# Mutating a nanobody against Tim50

We started with a 124-residue nanobody whose CDR loops lay across a helix and neighboring strand in the FCP1 homology domain of Neurospora crassa Tim50, a mitochondrial import translocase subunit.

Target sequence: SFERPYTLCISLEDMLVHSEWTRDHGWRLAKRPGVDYFLRYLSQYYEIVLFTSVPFANAEPIVRKMDPYRFIMWPLFREATKYKDGEIVKDLSYLNRDLSKVIIIDTDPKHVRAQPENAIVLPKWKGDPKDTELVSLVPFLEFI

Starting nanobody: DVQLVESGGGLVQPGGSLRLSCAASGFTISDYVMSWFRQAPGKEREFIGAISSNGGLTYYAVSEKGRFTISRDNSKNTLYLQMNSLRPEDTAVYYCAAFDVFDDGDGWRPENYWGQGTLVTVSS

Modelled complex:
Amino acid sequence: SFERPYTLCISLEDMLVHSEWTRDHGWRLAKRPGVDYFLRYLSQYYEIVLFTSVPFANAEPIVRKMDPYRFIMWPLFREATKYKDGEIVKDLSYLNRDLSKVIIIDTDPKHVRAQPENAIVLPKWKGDPKDTELVSLVPFLEFI
Amino acid sequence: DVQLVESGGGLVQPGGSLRLSCAASGFTISDYVMSWFRQAPGKEREFIGAISSNGGLTYYAVSEKGRFTISRDNSKNTLYLQMNSLRPEDTAVYYCAAFDVFDDGDGWRPENYWGQGTLVTVSS
């Protein structure tokens, strides 16, 4: 029931889920190891905002399945991004929040170039089922 | 047999209005994000807008500029597009589409259905 003092924005593609094409099954999506724990635990400390460049129609069904308990408070989709010089920009001024209390995690520094001082840029997750990097972020984010 | 069938297309004068319907059979739309797209002759398919499974969120392409309204009636298994202030540039085949993600035991899969389209002609 407490309002969270900080906002955590995080991307979807190659951060929380990964899609790949297979000959036998077509397109398949996988959930990154630890995403359920990550969302559940950090929702106690952050207002969690999904900020993805995936269009609403494609991303919303993924979010519903990934986050059935709605730990993500505000999903933002491609329709909320801006274009500048032919590249998308996730502009945090859209949030109407104190930016000193906003963190954005993304895989592409170009996407977060509007406020790079707020950004943590991480490598894309390519579907490794033994990945521990998402879980490893939790202690760091807990103590900010 | 899963099917989406658009209706309500036709010839209309510039400035006029049309209401398109998209009736689903063989599945219920209540679990799906529903969308409208259009394709004008010689152009790529263009996103018009989408509406969430419970109808609480709608998104529109910037190009429609508030002339179009998407709605759904899950009890009638039907999606609607209200188009106002029509222009010759709106002439196109209009398609509805349904989007979800399905777990088949081997992973998550996109599950997308498309209608065959209904022609809207706005003559100048």

All structures and outcomes here were predicted, not measured. Numbering runs sequentially along each chain, without an antibody scheme.

The binder's CDR2 gathered around target F56, while binder V33, F99 and V101 rested on the helix spanning target A57 to K65. Binder W108 paired backbones with target L29 on the strand. Each mutant was compared with the parent sequence, the best design up to that point.

## 1. D31Y

The binder was changed by D31Y, and predicted binding suffered. This CDR1 position kept its backbone hydrogen bond to target R64, but binder V33 and Y59 came off target F56, suggesting an indirect cost.

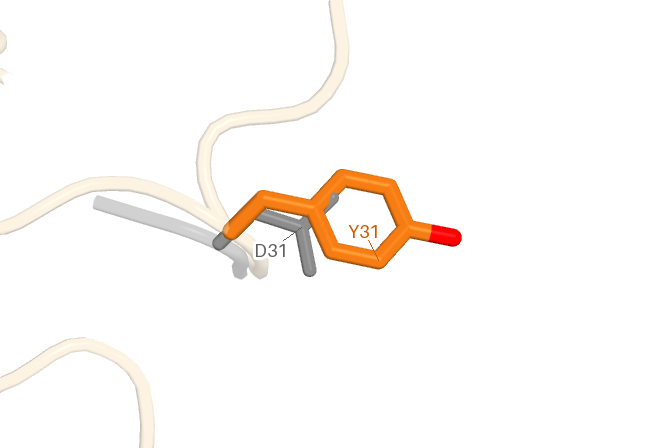
D31Y is shown with the old side chain gray and the new one orange; target residues, blue elsewhere, are too distant to appear. The close-ups each come from a single predicted structure, whose polar contacts are dashed; a bond that most other predictions lack is treated as absent in the text.

## 2. I51L, V101E, R109E

As a variant of the parent sequence, I51L/V101E/R109E was a far weaker predicted binder. No reliable pose emerged. Binder V101 had nestled against target P61, I62 and K65, so burying a charge there may have hurt, although the mutations were not separated.

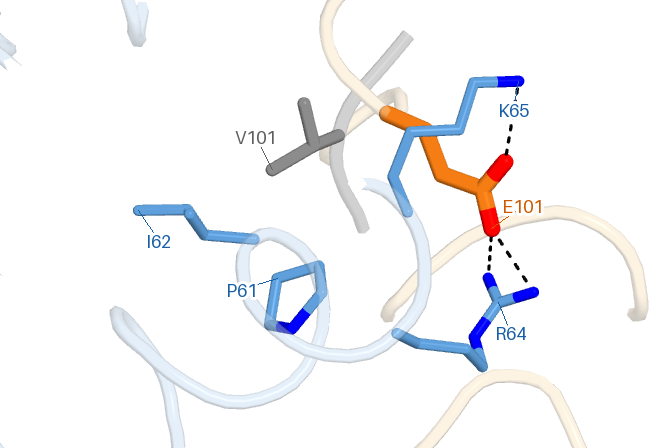
V101E is shown with target P61, I62, R64 and K65.

## 3. S53W, D100N, W108F

Owing to S53W, D100N and W108F, the modelled complex strengthened greatly, and this mutant became the parent sequence. In CDR2, tryptophan lay against target R64, which serine had only grazed. In CDR3, D100N traded a salt bridge with target R64 for a hydrogen bond to K65, while phenylalanine preserved the contacts of binder W108. The gain belonged to the combination.

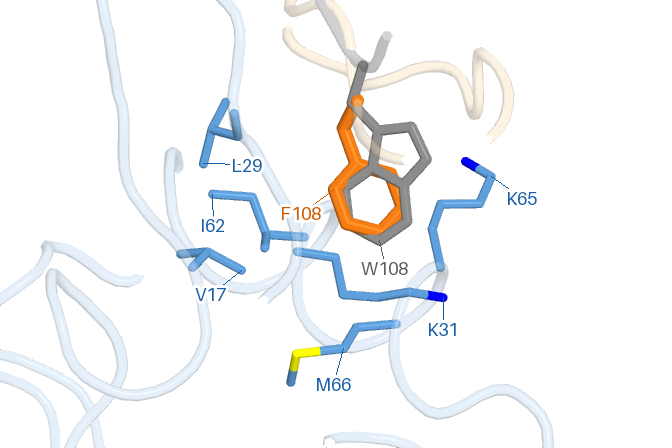
W108F is shown with target V17, L29, K31, I62, K65 and M66.

## 4. N54D, G107V, E111V

If N54D, G107V and E111V were made, the prediction said, binding would improve slightly, so all three were kept. Binder positions 54 and 111 had no lasting target contact before or after. Binder V107 settled onto target L29, plausibly helping to offset two lost salt bridges to target R28.

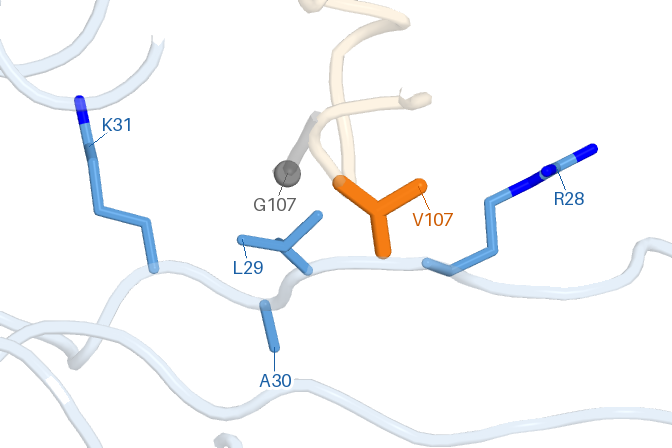
G107V is shown beside target R28, L29, A30 and K31.

## 5. F99D

The F99D mutant was predicted to bind far less tightly than the parent sequence. The CDR3 ring had covered target N58 and P61, and with aspartate the binder could not be placed reliably. That patch probably needed a broad, uncharged partner.

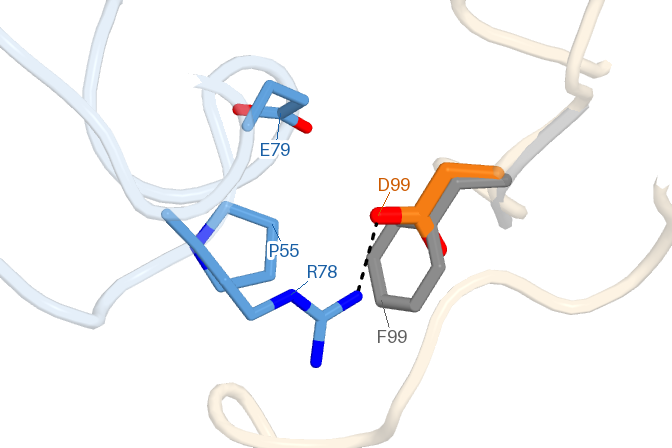
F99D is shown with the old binder laid onto the new pose, near target P55, R78 and E79.

## 6. W53D, V107L, R109T

The next entry, W53D/V107L/R109T, was a large predicted regression. Aspartate replaced the ring on target R64 with a salt bridge, leucine shifted from target L29 to R28 and A30, and threonine scarcely reached R28. Binder D31 lost its bonds to target R64 and K65, perhaps through competition between the aspartates.

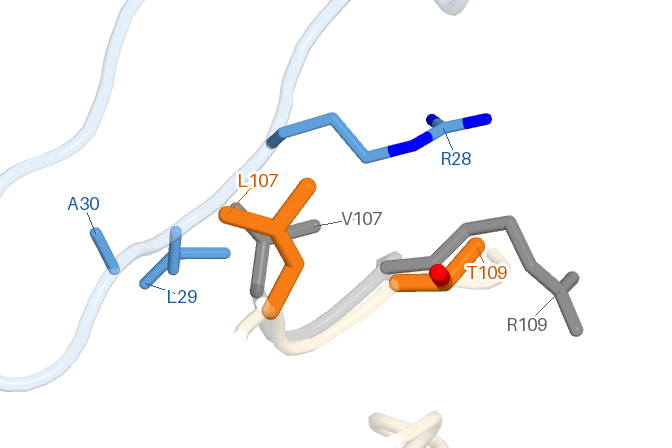
V107L and R109T are shown with target R28, L29 and A30.

## 7. D104E

The binder was changed by D104E, and a slight enhancement of computed binding followed. Aspartate had made no stable contact, whereas glutamate formed a salt bridge with target R28, presumably thanks to its extra methylene. This CDR3 mutation joined the parent sequence.

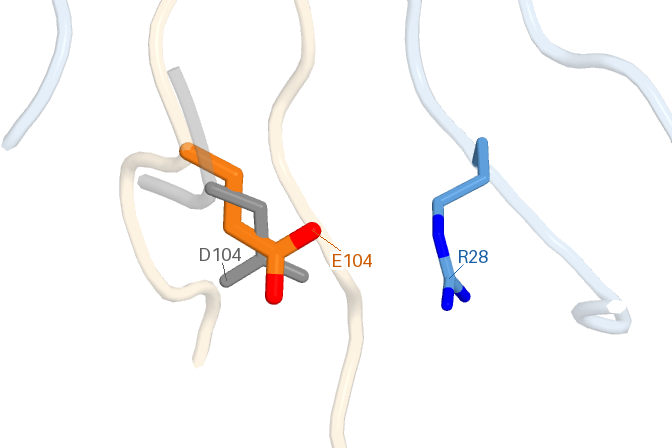
D104E is shown with target R28.

## 8. L57E, V107G, F108W

Relative to the parent sequence, L57E/V107G/F108W was a weaker predicted binder. Glutamate only brushed target F56, glycine gave up most contact with target R28 and L29, and tryptophan missed target I62. Each loss of packing could have contributed.

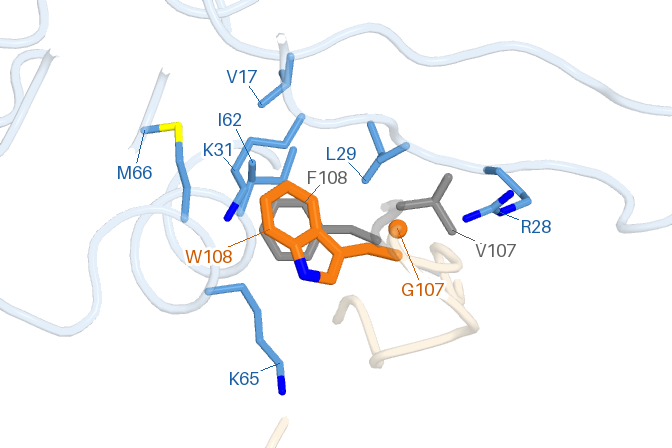
F108W and V107G are shown with target residues including R28, L29 and I62.

## 9. P110I

With P110I, the modelled complex held about as well as before, and the mutation was not kept. Isoleucine still touched target W27 but exchanged L29 for R28, suggesting some latitude at this CDR3 position.

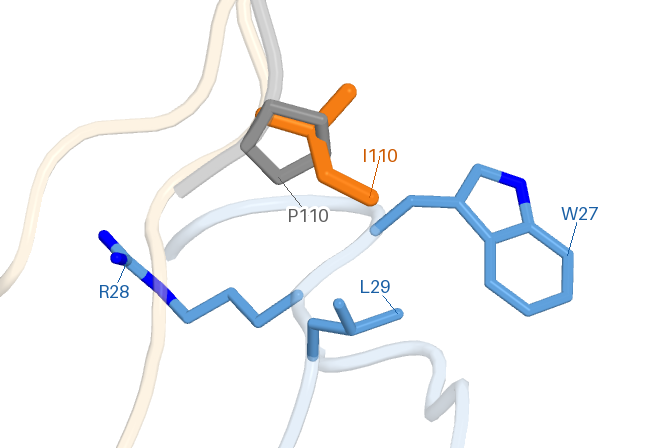
P110I is shown with target W27, R28 and L29.

## 10. D31Y, L57W, G105Y

If D31Y, L57W and G105Y were made, binding was expected to be severely compromised. Tryptophan reached beyond target F56 to P75 and F77. However, D31Y removed salt bridges to target R64 and K65, and G105Y lost a backbone hydrogen bond to target K31. The added surface apparently could not compensate.

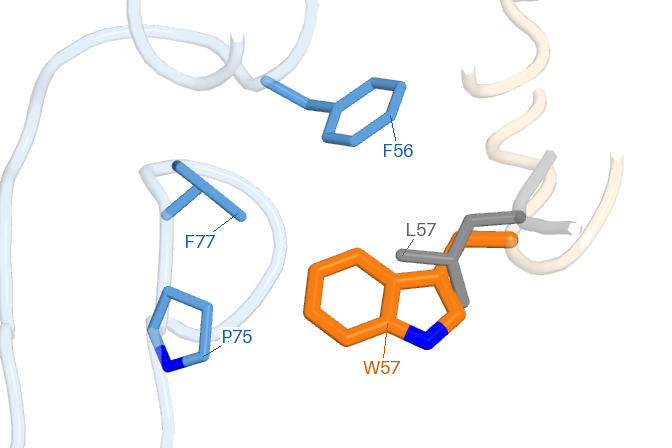
L57W is shown with target F56, P75 and F77.

## 11. F108W

The F108W mutant was computed to bind slightly less tightly than the parent sequence. Backbone pairing with target L29 survived, but contact with target I62 disappeared, as did the salt bridges of binder D31. Made alone, this reversal suggested that the smaller ring fitted a little better between strand and helix.

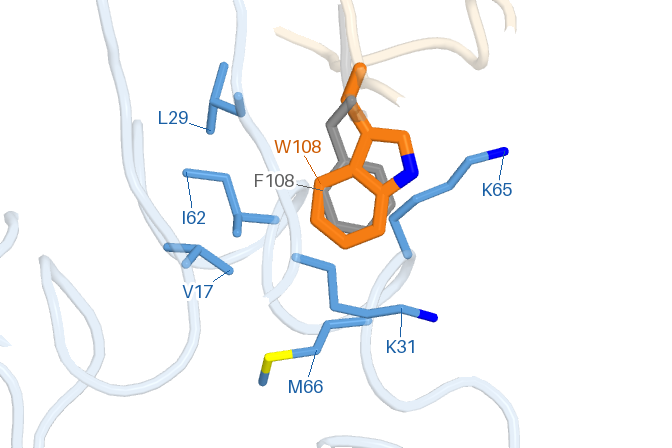
F108W is shown with target V17, L29, K31, I62, K65 and M66.

## 12. V33L

The V33L entry was a large predicted step backward. Leucine kept the CDR1 contacts with target A57, E60 and P61 and added F56, while binder S52 left target F56 and binder F99 left target N58. Extra bulk may have displaced these neighbors, though the contacts hardly explained so large a drop.

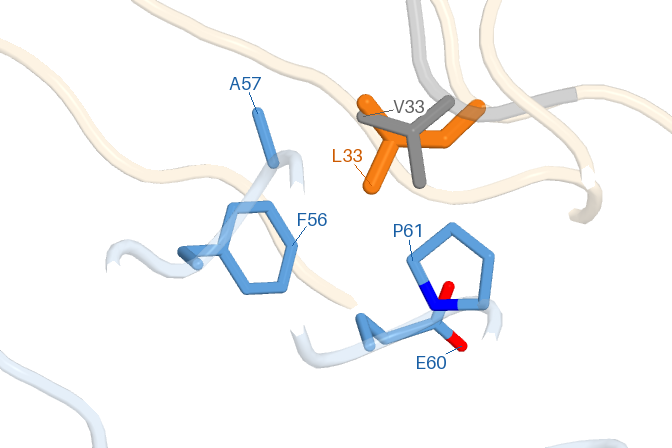
V33L is shown with target F56, A57, E60 and P61.

## 13. F99Y

The binder was changed by F99Y, with essentially no net effect on predicted binding, so phenylalanine stayed. Tyrosine likewise covered target N58 and P61. Considered alongside F99D, this suggested that the ring mattered and a hydroxyl was tolerated.

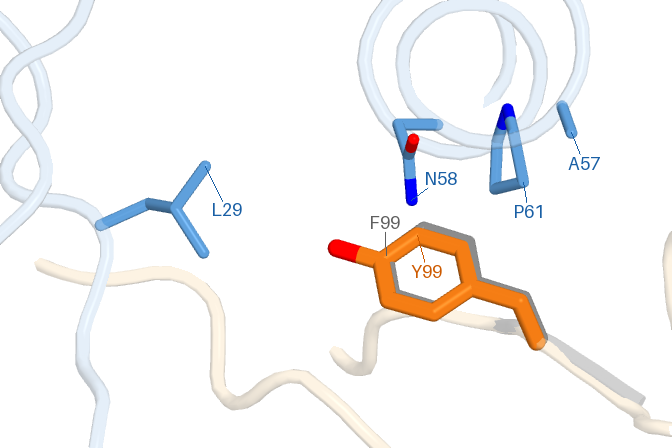
F99Y is shown with target L29, A57, N58 and P61.

## 14. W53S, V107T, F108W

As a variant of the parent sequence, W53S/V107T/F108W was a much weaker modelled binder. Serine replaced packing on target R64 with a hydrogen bond, threonine lost target L29, and tryptophan again missed target I62. Since F108W alone cost little, the other mutations, or the combination, probably did most of the damage.

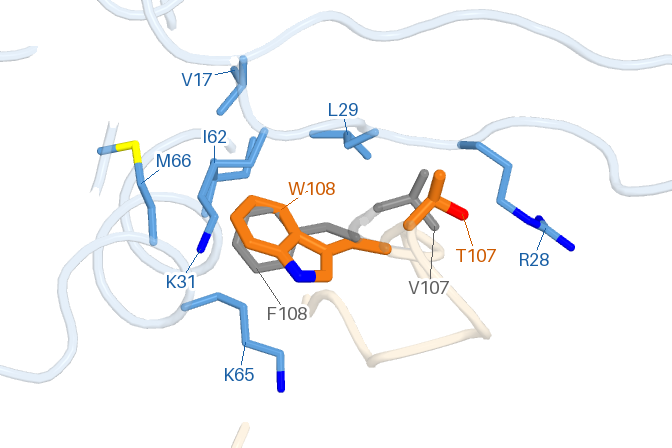
F108W and V107T are shown with target residues including R28, L29 and I62.

## 15. R109L

After R109L, the complex stayed at about its previous predicted strength, and arginine was retained. Leucine still leaned on target R28, without the like charge. Any relief may have been cancelled as binder S52 and L57 slipped off target F56.

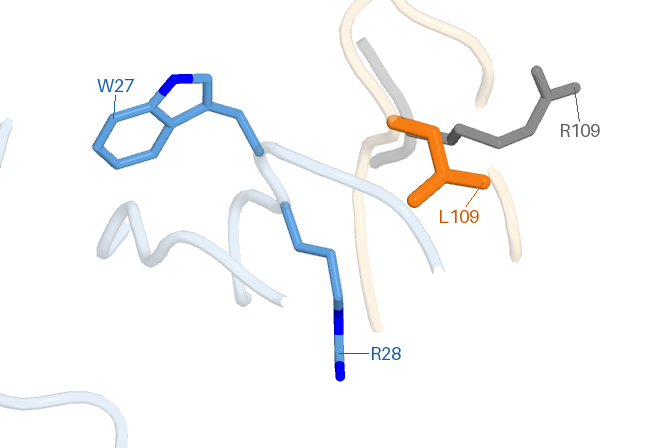
R109L is shown with target W27 and R28.

## 16. V33R, Y59D, F108M

If V33R, Y59D and F108M were made, predicted binding would fall sharply. Arginine traded valine's helix packing for a hydrogen bond to the backbone of target A57. Aspartate abandoned target F56 and put a negative charge beside target E79. Methionine kept most of phenylalanine's contacts, making the other two likelier causes.

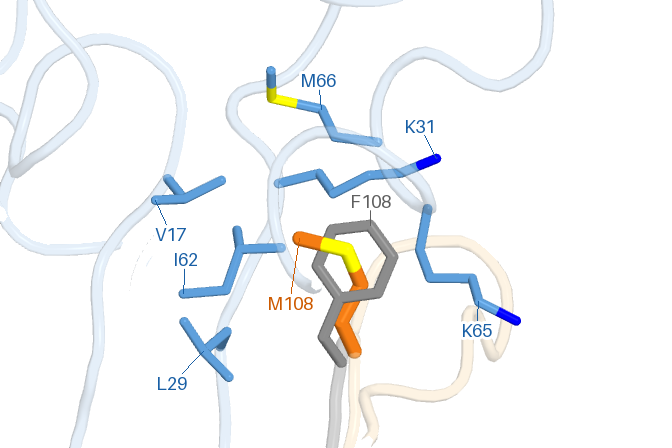
F108M is shown with target V17, L29, K31, I62, K65 and M66.

## 17. G105D

The G105D mutant was expected to bind less tightly than the parent sequence. The backbone hydrogen bond to target K31 vanished, as it had with tyrosine. Glycine may have allowed a CDR3 turn that residues with side chains adopt poorly.

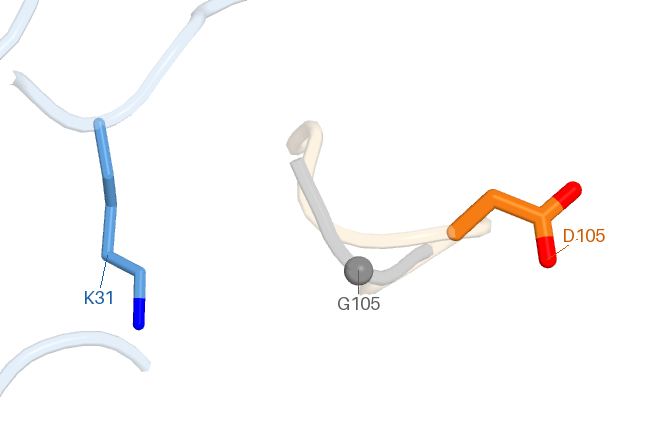
G105D is shown with target K31.

## 18. V101L

The V101L entry was a large regression in computed binding. Leucine still touched target P61 and I62 but lost both packing and a backbone hydrogen bond to target K65, which binder N100 also released. The longer side chain probably pushed CDR3 out of position.

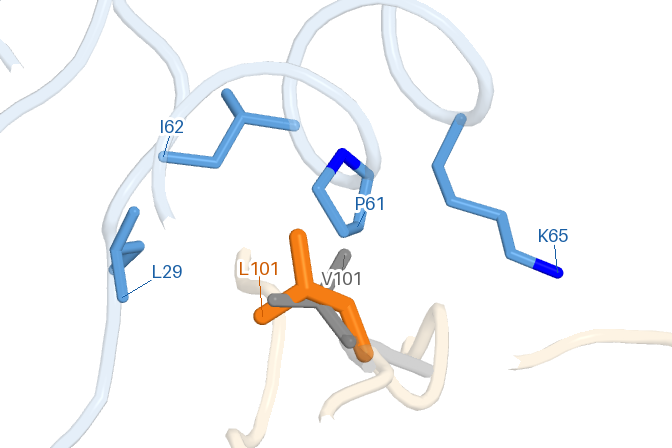
V101L is shown with target L29, P61, I62 and K65.

## What this target wanted

The best design was mutant 7, predicted to bind far better than the start. It carried S53W, N54D, D100N, D104E, G107V, W108F and E111V.

Final sequence: DVQLVESGGGLVQPGGSLRLSCAASGFTISDYVMSWFRQAPGKEREFIGAISWDGGLTYYAVSEKGRFTISRDNSKNTLYLQMNSLRPEDTAVYYCAAFNVFDEGDVFRPVNYWGQGTLVTVSS

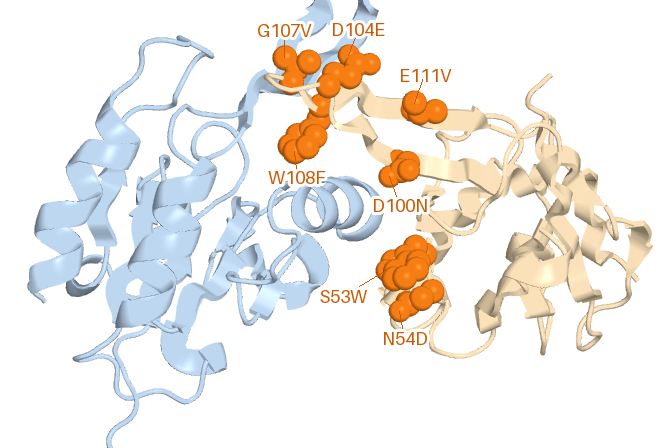
The final complex is shown with the target pale blue, the binder pale orange and the changed side chains as orange spheres.

Along the target helix, the predictions favored a close fit: valine at binder positions 33 and 101, and an aromatic ring at 99. Along the strand, they favored binder F108 paired with target L29, glycine at binder 105, and, slightly, binder E104 reaching target R28. Aspartate suited binder 31, facing target R64 and K65.

Less certainly, since the evidence came from combined mutations, they favored binder W53 over target R64, binder V107 on target L29, and binder L57 and Y59 around target F56. Binder positions 109 and 110 tolerated aliphatic replacements.

The predictions argued against enlarging binder V33 or V101 even by one carbon, replacing binder G105, or exchanging nonpolar packing for charge.